Student: How does a small helical protein grip a site that mixes greasy side chains, positive charges and exposed backbone? The target is an ABM domain-containing protein from Rhodobacterales, and the starting design is a 67-residue minibinder.

Target sequence: MPLTILNTYALLSTPEAFTAAIEALAARVETEGHPGIRGYRFFVNAGDSTARAVIDYDDAAAWIGHHDIAMPWPEMKALHSVARLTDVVFLGDLTPEIQAWIDTSTLTATIHSGNAPTAGFTR

Starting binder: HEIRPLGDLYWEASQAKNAEEVEELIEQLEEDLEELREENEDGEDDERVAAYEEALEIFQEAYEKLQ

The two are predicted to dock like this:
Amino acid sequence: MPLTILNTYALLSTPEAFTAAIEALAARVETEGHPGIRGYRFFVNAGDSTARAVIDYDDAAAWIGHHDIAMPWPEMKALHSVARLTDVVFLGDLTPEIQAWIDTSTLTATIHSGNAPTAGFTR
Amino acid sequence: HEIRPLGDLYWEASQAKNAEEVEELIEQLEEDLEELREENEDGEDDERVAAYEEALEIFQEAYEKLQ
Repeated sequence: MPLTILNTYALLSTPEAFTAAIEALAARVETEGHPGIRGYRFFVNAGDSTARAVIDYDDAAAWIGHHDIAMPWPEMKALHSVARLTDVVFLGDLTPEIQAWIDTSTLTATIHSGNAPTAGFTR
Repeated sequence: HEIRPLGDLYWEASQAKNAEEVEELIEQLEEDLEELREENEDGEDDERVAAYEEALEIFQEAYEKLQ
């Protein structure tokens, strides 16, 4: 089951530092990341010191695999040094496997789940 | 006593494998916060103090989650 994740970050440093960190991270994810990542897009709002991500995964295994692969990367360290993940919205299932991953991690972001698909299309 | 940058503390927390590792970070953060409050007698760094206080709450939540 495909899923789309919406992340919200509170910036710990400047918007420029976030941009530099995510440019490096996104480049590495594209070439070395989990193959089940179908989209990886980030946005910064300098006006309120926040950032957002829209990440498309093939399935729950891609979500887990991405985090298992990328969390030890220096590029991920750079991102976490300049931004704190505050909210994660699951558009699609928060599966028991993902819940177990979250439960055994230090992730403390607010999780928004229960969002079932209704209607729409992608071109 | 050196006050560690918040980004470094958040990163190390994200890598912690168990509650004990988070507890060590909480102790470090408490020491940093005590020093920061002493340096902030004039109130010029209230925003920085608040950011460290928020991090302490977050790390305590992570600690409780992992117990």

Tutor: Each patch calls for different chemistry. All structures and binding outcomes here are model predictions, not experimental findings.

From the binder's first helix, Y10 lies against target L12 and R84, and W11 against target M76, K77 and H80. The backbone of binder A13 hydrogen-bonds to target T106, and binder Q15 to the backbone of target M71.

From the binder's third helix, E54 forms a salt bridge with target R84, which binder I58 also touches. Binder E61 and L66 meet target T108 and T104, respectively. Binder K65 rests against target D103 and hydrogen-bonds to the target backbone at I102, S105 and L107.

Student: Each round makes swaps in the current lead, the best binder so far. What do W11A, A62S and K65I do?

Tutor: The variant is less likely to bind, by the model. Alanine removes the ring lying along the target's helix, and isoleucine cannot make lysine's side-chain hydrogen bonds. A62S adds a hydroxyl near target T106 and T108. No reliable pose emerges, so these losses are only plausible causes.

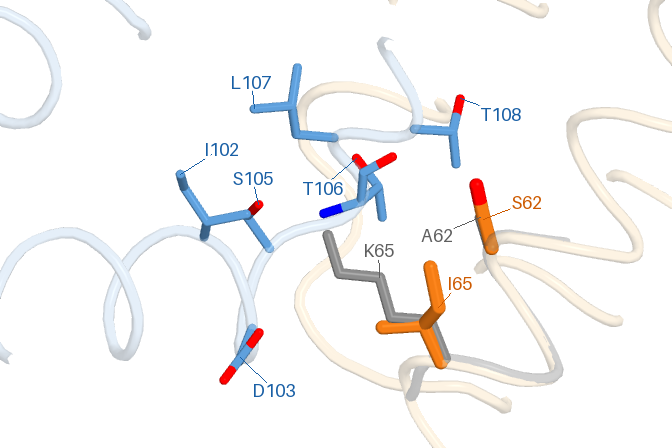
K65I and A62S are overlaid on the earlier pose near target I102, S105 and T108, with old side chains gray, new ones orange and target residues blue. Only one of the repeated predictions is pictured each time, with dashes for its possible hydrogen bonds; the text counts only contacts that most of the models share.

Student: What about S14M, I58Y, E61N and K65G?

Tutor: Binding is less likely, by the model, and the placement is uncertain. Glycine removes the lysine's reach to the target backbone and tends to loosen helices. The larger methionine and tyrosine might also crowd target M71 and R84, respectively.

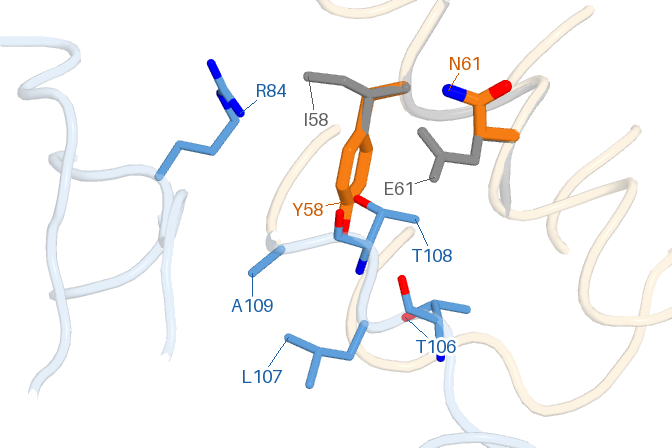
I58Y and E61N are laid onto the earlier pose beside target R84 and T108.

Student: And G7I, Y10Q and E61Q?

Tutor: The model rates this less likely to bind, with no dependable pose. Y10Q gives up the aromatic surface against target L12 and R84, while G7I adds bulk where glycine only grazes target L12, H80 and S81. E61Q removes a charge beside target T108. Any could contribute.

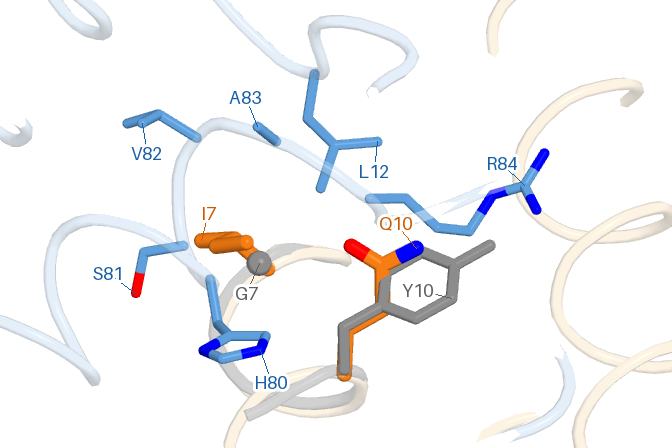
Y10Q and G7I appear on the earlier pose with target L12, H80, S81 and R84.

Student: How do E54V, A62R and K65A fare?

Tutor: They make binding less likely in the model. Valine cannot form the salt bridge to target R84, alanine cannot replace lysine's hydrogen bonds, and arginine may be too large beside target T106. Without a trustworthy structure, that remains inference.

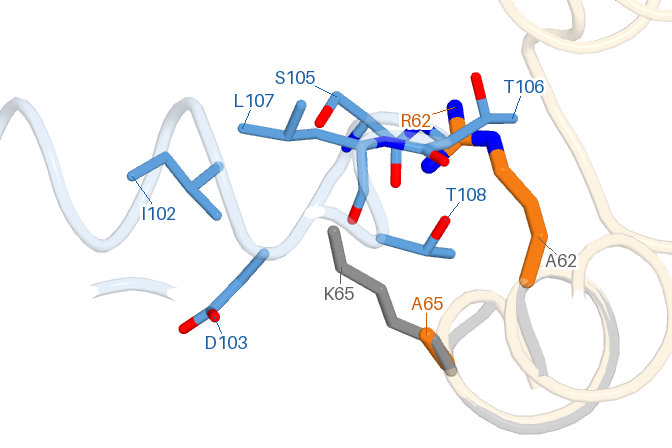
K65A and A62R are superimposed on the earlier pose near target I102, T106 and T108.

Student: What happens with W11Y, E12A and A13L?

Tutor: This design is more likely to bind, by the model, and becomes the current lead. Binder Y11 keeps tryptophan's contact with target K77 and H80, though not M76. L13 retains the backbone hydrogen bond to target T106 and adds packing against it, which may help by burying more surface. Position 12 has no stable target contact before or after. Elsewhere, binder S14 gains a hydrogen bond to target H80, and binder I58 reaches target T108. No single swap can take the credit.

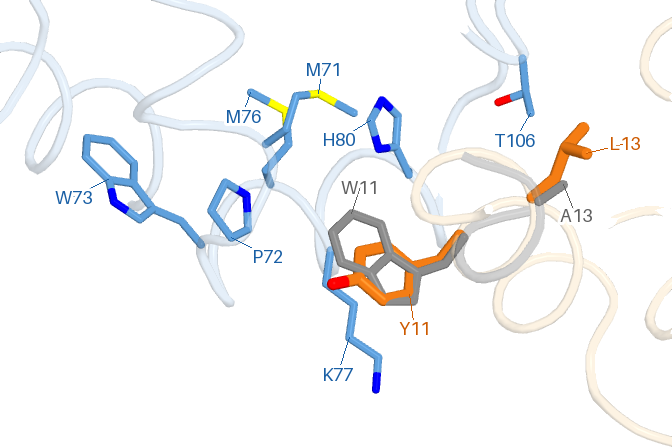
W11Y and A13L are shown with target M76, K77, H80 and T106.

Student: What about A16T, I58H, E61N and K65L?

Tutor: By the model, binding is far less likely, and no pose is convincing. Leucine cannot donate lysine's hydrogen bonds. I58H and E61N also alter the side chains facing target R84 and T108, so much of the third helix's grip may be disturbed together.

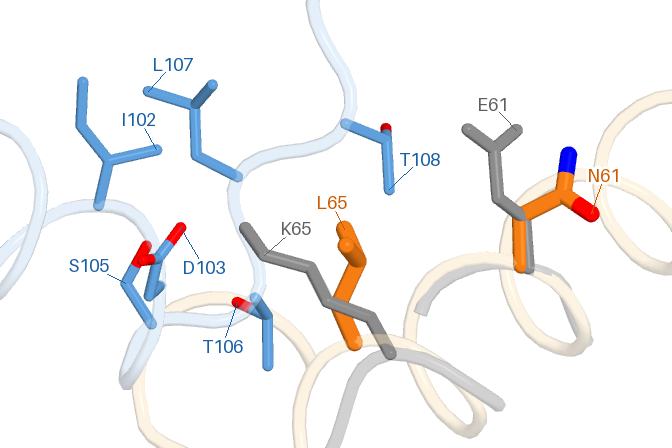
K65L and E61N are overlaid on the earlier pose near target S105, L107 and T108.

Student: And Y10Q, K65Q and L66Q?

Tutor: That combination is far less likely to bind, by the model, which cannot place it reliably. Polar amides replace the side chains packed against target L12 and T104. Glutamine at binder position 65 can donate hydrogen bonds, but may lack the necessary reach and charge.

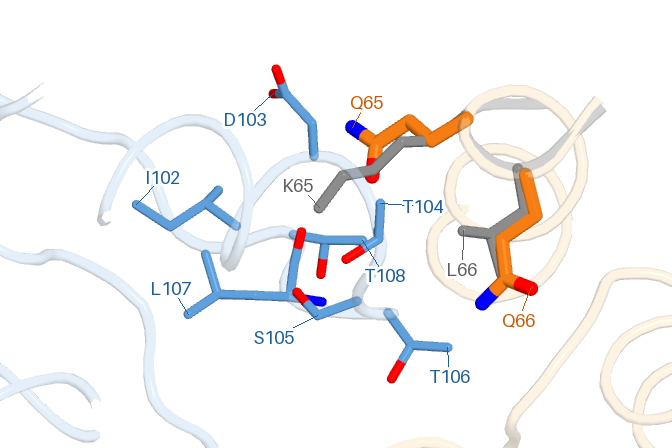
K65Q and L66Q appear on the earlier pose beside target I102, T104 and S105.

Student: How does the round with Q15Y, I58P and K65S go?

Tutor: The model finds binding much less likely and leaves the pose unsettled. Proline may distort the third helix where it meets target R84. Serine is probably too short for lysine's hydrogen bonds, and tyrosine may lose glutamine's bond to target M71.

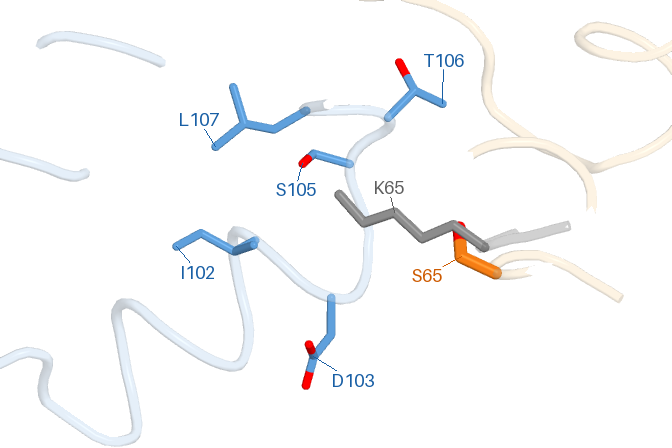
K65S is shown with target I102, S105 and L107.

Student: What comes of Q15D, A16Y, A62E and L66F?

Tutor: They leave the design far less likely to bind, by the model. Aspartate cannot donate a hydrogen bond to target M71 as glutamine can, and the other swaps add bulk along target T104 to T108. Crowding is possible, though there is no firm pose to check.

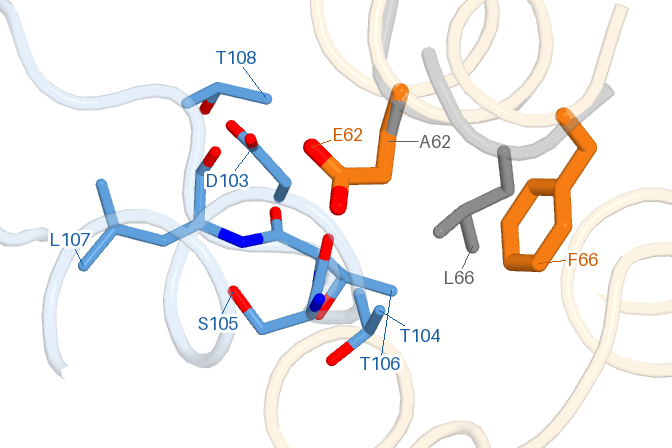
L66F and A62E are laid onto the earlier pose near target T104, T106 and T108.

Student: What about Y11W, L13I and L66V?

Tutor: Binding becomes less likely, by the model. Tryptophan touches target M71 and M76 as well as K77 and H80, and isoleucine keeps leucine's contacts with target T106. However, the shorter V66 leaves target T104 and only brushes S105 and T106. Binder S14 also loses its bond to target H80, and binder E61 its contact with target T108. Those losses may outweigh the larger ring's extra coverage.

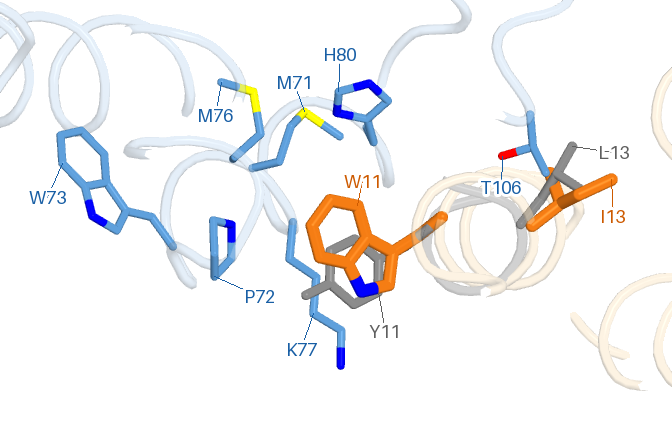
Y11W and L13I are shown with target M71, M76, K77, H80 and T106.

Student: And Y10F, L13Y and L66F?

Tutor: The model judges this far less likely to bind and offers no reliable placement. Y10F removes a hydroxyl from the ring beside target L12 and R84. The other swaps put broad rings where leucines meet target T106 and T104, so shape may matter as much as greasiness.

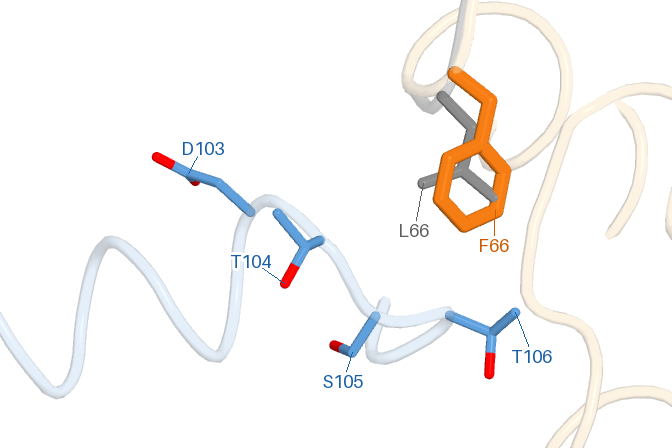
L66F is shown beside target D103, T104, S105 and T106.

Student: What do Q15N, E54T and L66M do?

Tutor: They make binding much less likely, by the model, with the pose in doubt. Threonine lacks the charge that pairs with target R84, and asparagine may fall short of the target M71 backbone. Methionine's fit against target T104 is unknown.

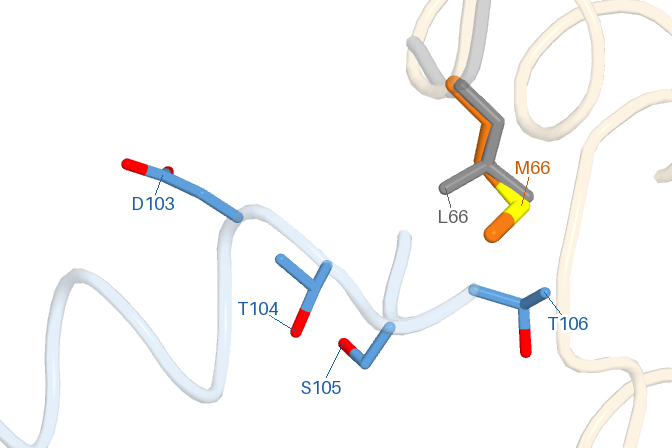
L66M appears with target D103 through T106.

Student: How about S14I, Q15L and K65W?

Tutor: This variant is far less likely to bind, by the model. All the replaced side chains make hydrogen bonds, to target H80, M71 and the backbone around S105, respectively. Hydrophobic replacements could forfeit these while crowding the interface, but the structure is too uncertain to say.

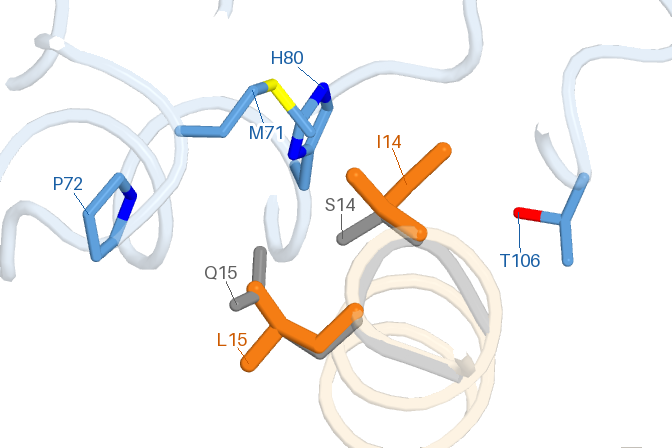
S14I and Q15L are overlaid on the earlier pose near target M71, P72 and H80.

Student: What happens with Y11K, S14D, V22F and E61H?

Tutor: In the model, binding is far less likely, and no clear pose forms. Y11K trades a packed ring for a positive charge near target K77, which may repel it. S14D could bury a charge beside target H80, and V22F enlarges a second-helix residue that only skims target T106.

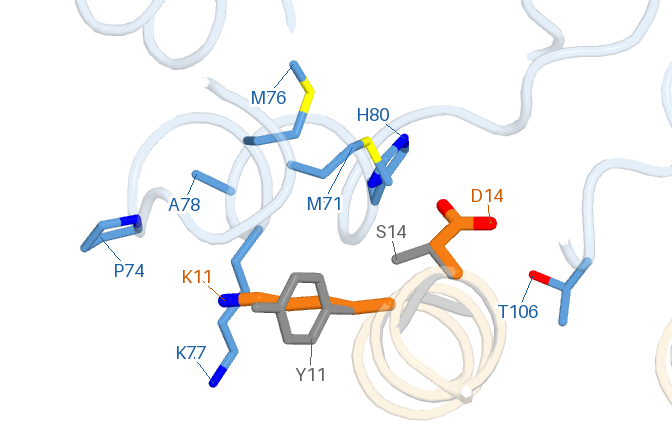
Y11K and S14D appear on the earlier pose with target M71, K77 and H80.

Student: And Y10R, L13N, A16L and E61R?

Tutor: The result is much less likely to bind, by the model. Arginine at binder position 10 may repel target R84, and asparagine gives up leucine's greasy contact with target T106. The other swaps add bulk near target T106 and T108. With no dependable pose, these are tentative readings.

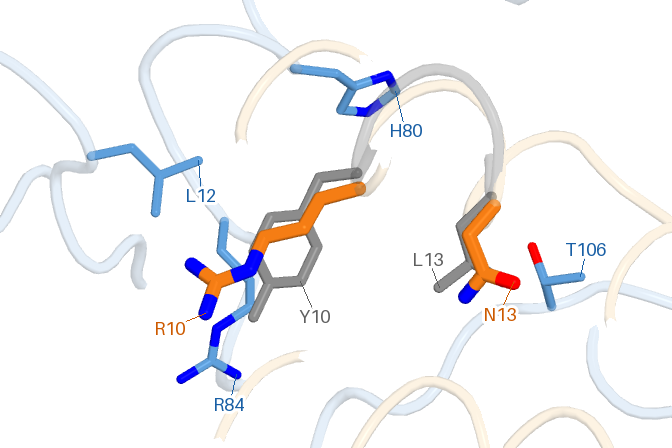
Y10R and L13N are superimposed on the earlier pose beside target L12, R84 and T106.

Student: How do L13S, V22T, E61L and K65T fare?

Tutor: The model makes binding far less likely and cannot settle the placement. Serine and threonine at binder positions 13 and 65 are probably too short to maintain the packing against target T106 and the hydrogen bonds to the neighboring backbone.

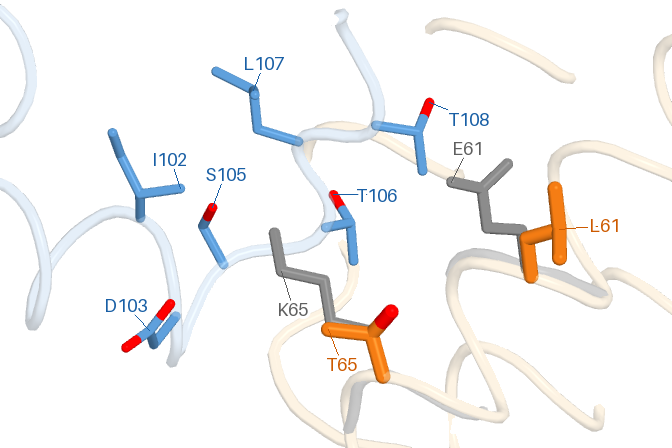
K65T and E61L are laid onto the earlier pose near target I102, S105, L107 and T108.

Student: What about S14A, Q15M and F59L?

Tutor: This design is far more likely to bind, by the model, and becomes the current lead. A14 gives up serine's hydrogen bond to target H80 and only lightly touches the target. M15 exchanges glutamine's backbone bond for packing against target M71 and P72, while binder Y11 now hydrogen-bonds to the M71 backbone. Plausibly, flexible methionine covers this nonpolar patch while tyrosine takes over the polar job. Position 59 makes no lasting target contact either way, but F59L could contribute through the binder's own packing.

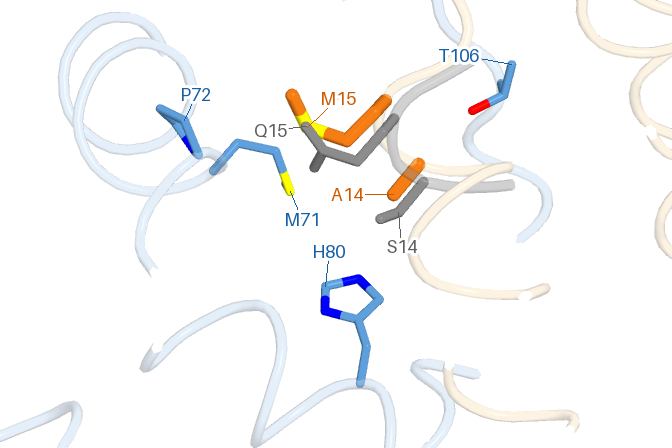
S14A and Q15M are shown with target M71, P72, H80 and T106.

Student: And Q28E, E34A, E41K and Q67K?

Tutor: Binding is more likely, by the model, so these swaps join the current lead. Binder positions 28 and 34 lie in the second helix, and 41 and 67 in loops. None steadily touches the target before or after, so the contacts do not explain the gain.

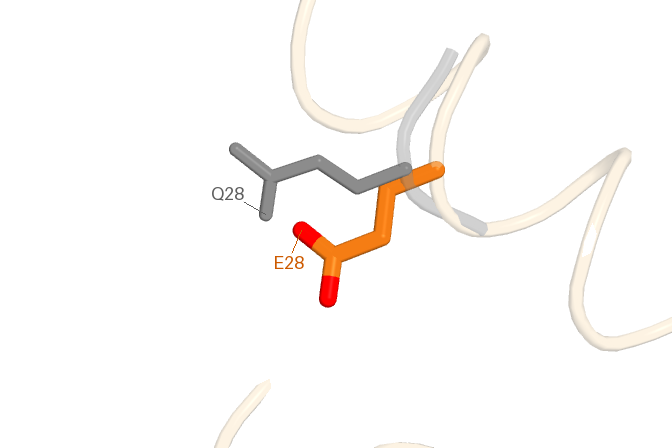
Q28E is shown with no target residue close enough to draw.

Student: What do M15I, I58H and L66N do?

Tutor: The variant is far less likely to bind, by the model. Branched isoleucine merely grazes target M71 and loses P72. H58 keeps contact with target R84 and adds a hydrogen bond to it, while N66 trades packing against target T104 for a bond to the S105 backbone. The new bonds apparently do not repay the lost packing, perhaps because polar groups must shed water to form them.

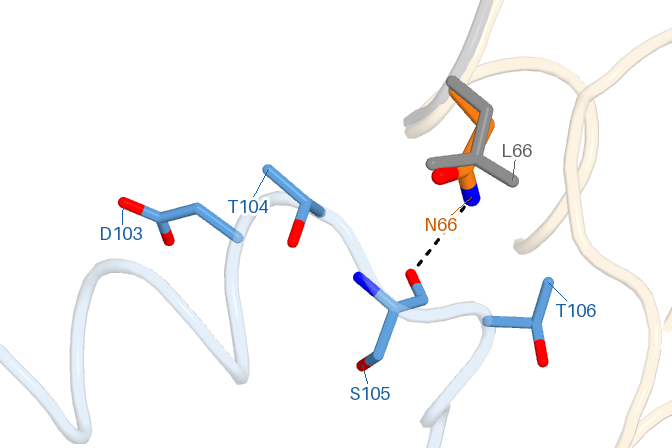
L66N is shown beside target T104 and S105.

Student: Which design comes out best overall?

Tutor: The lead from round eighteen, which is far more likely to bind than the starting design, by the model, and has a confidently predicted interface. It carries W11Y, E12A, A13L, S14A, Q15M, Q28E, E34A, E41K, F59L and Q67K.

Final binder: HEIRPLGDLYYALAMAKNAEEVEELIEELEEDLAELREENKDGEDDERVAAYEEALEILQEAYEKLK

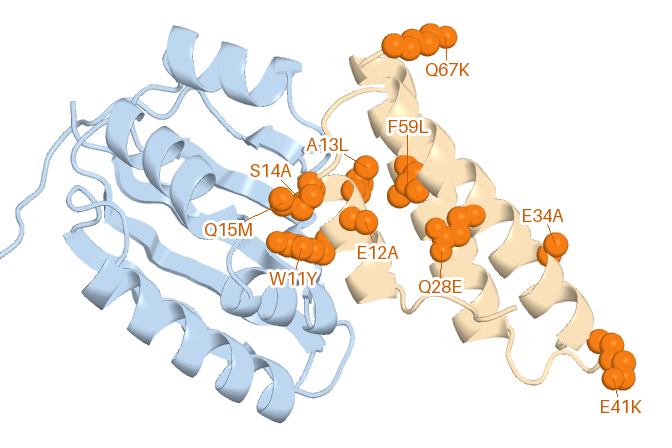
The whole final complex shows the target in pale blue and the binder in pale orange, with side chains that differ from the start as orange spheres.

Student: What does this target want from a binder?

Tutor: On the binder's first helix, the predictions favor aromatic Y10 against target L12 and R84, and Y11 to pack against target K77 and H80 while bonding to the M71 backbone. They favor aliphatic L13 against target T106, a small alanine at 14, and flexible, nonpolar M15 over target M71 and P72.

On the third helix, they favor acidic E54 and nonpolar I58 at target R84, E61 against target T108, and L66 against target T104. Binder K65 supplies a long, charged donor for the backbone of target I102, S105 and L107, and every variant replacing it fares worse.

The predictions argue against extra positive charge facing target K77 or R84, proline within the third helix, bulky rings along target T104 to T108, and trading snug packing for extra hydrogen bonds. Because the swaps all come in groups, each preference is an inference from combinations.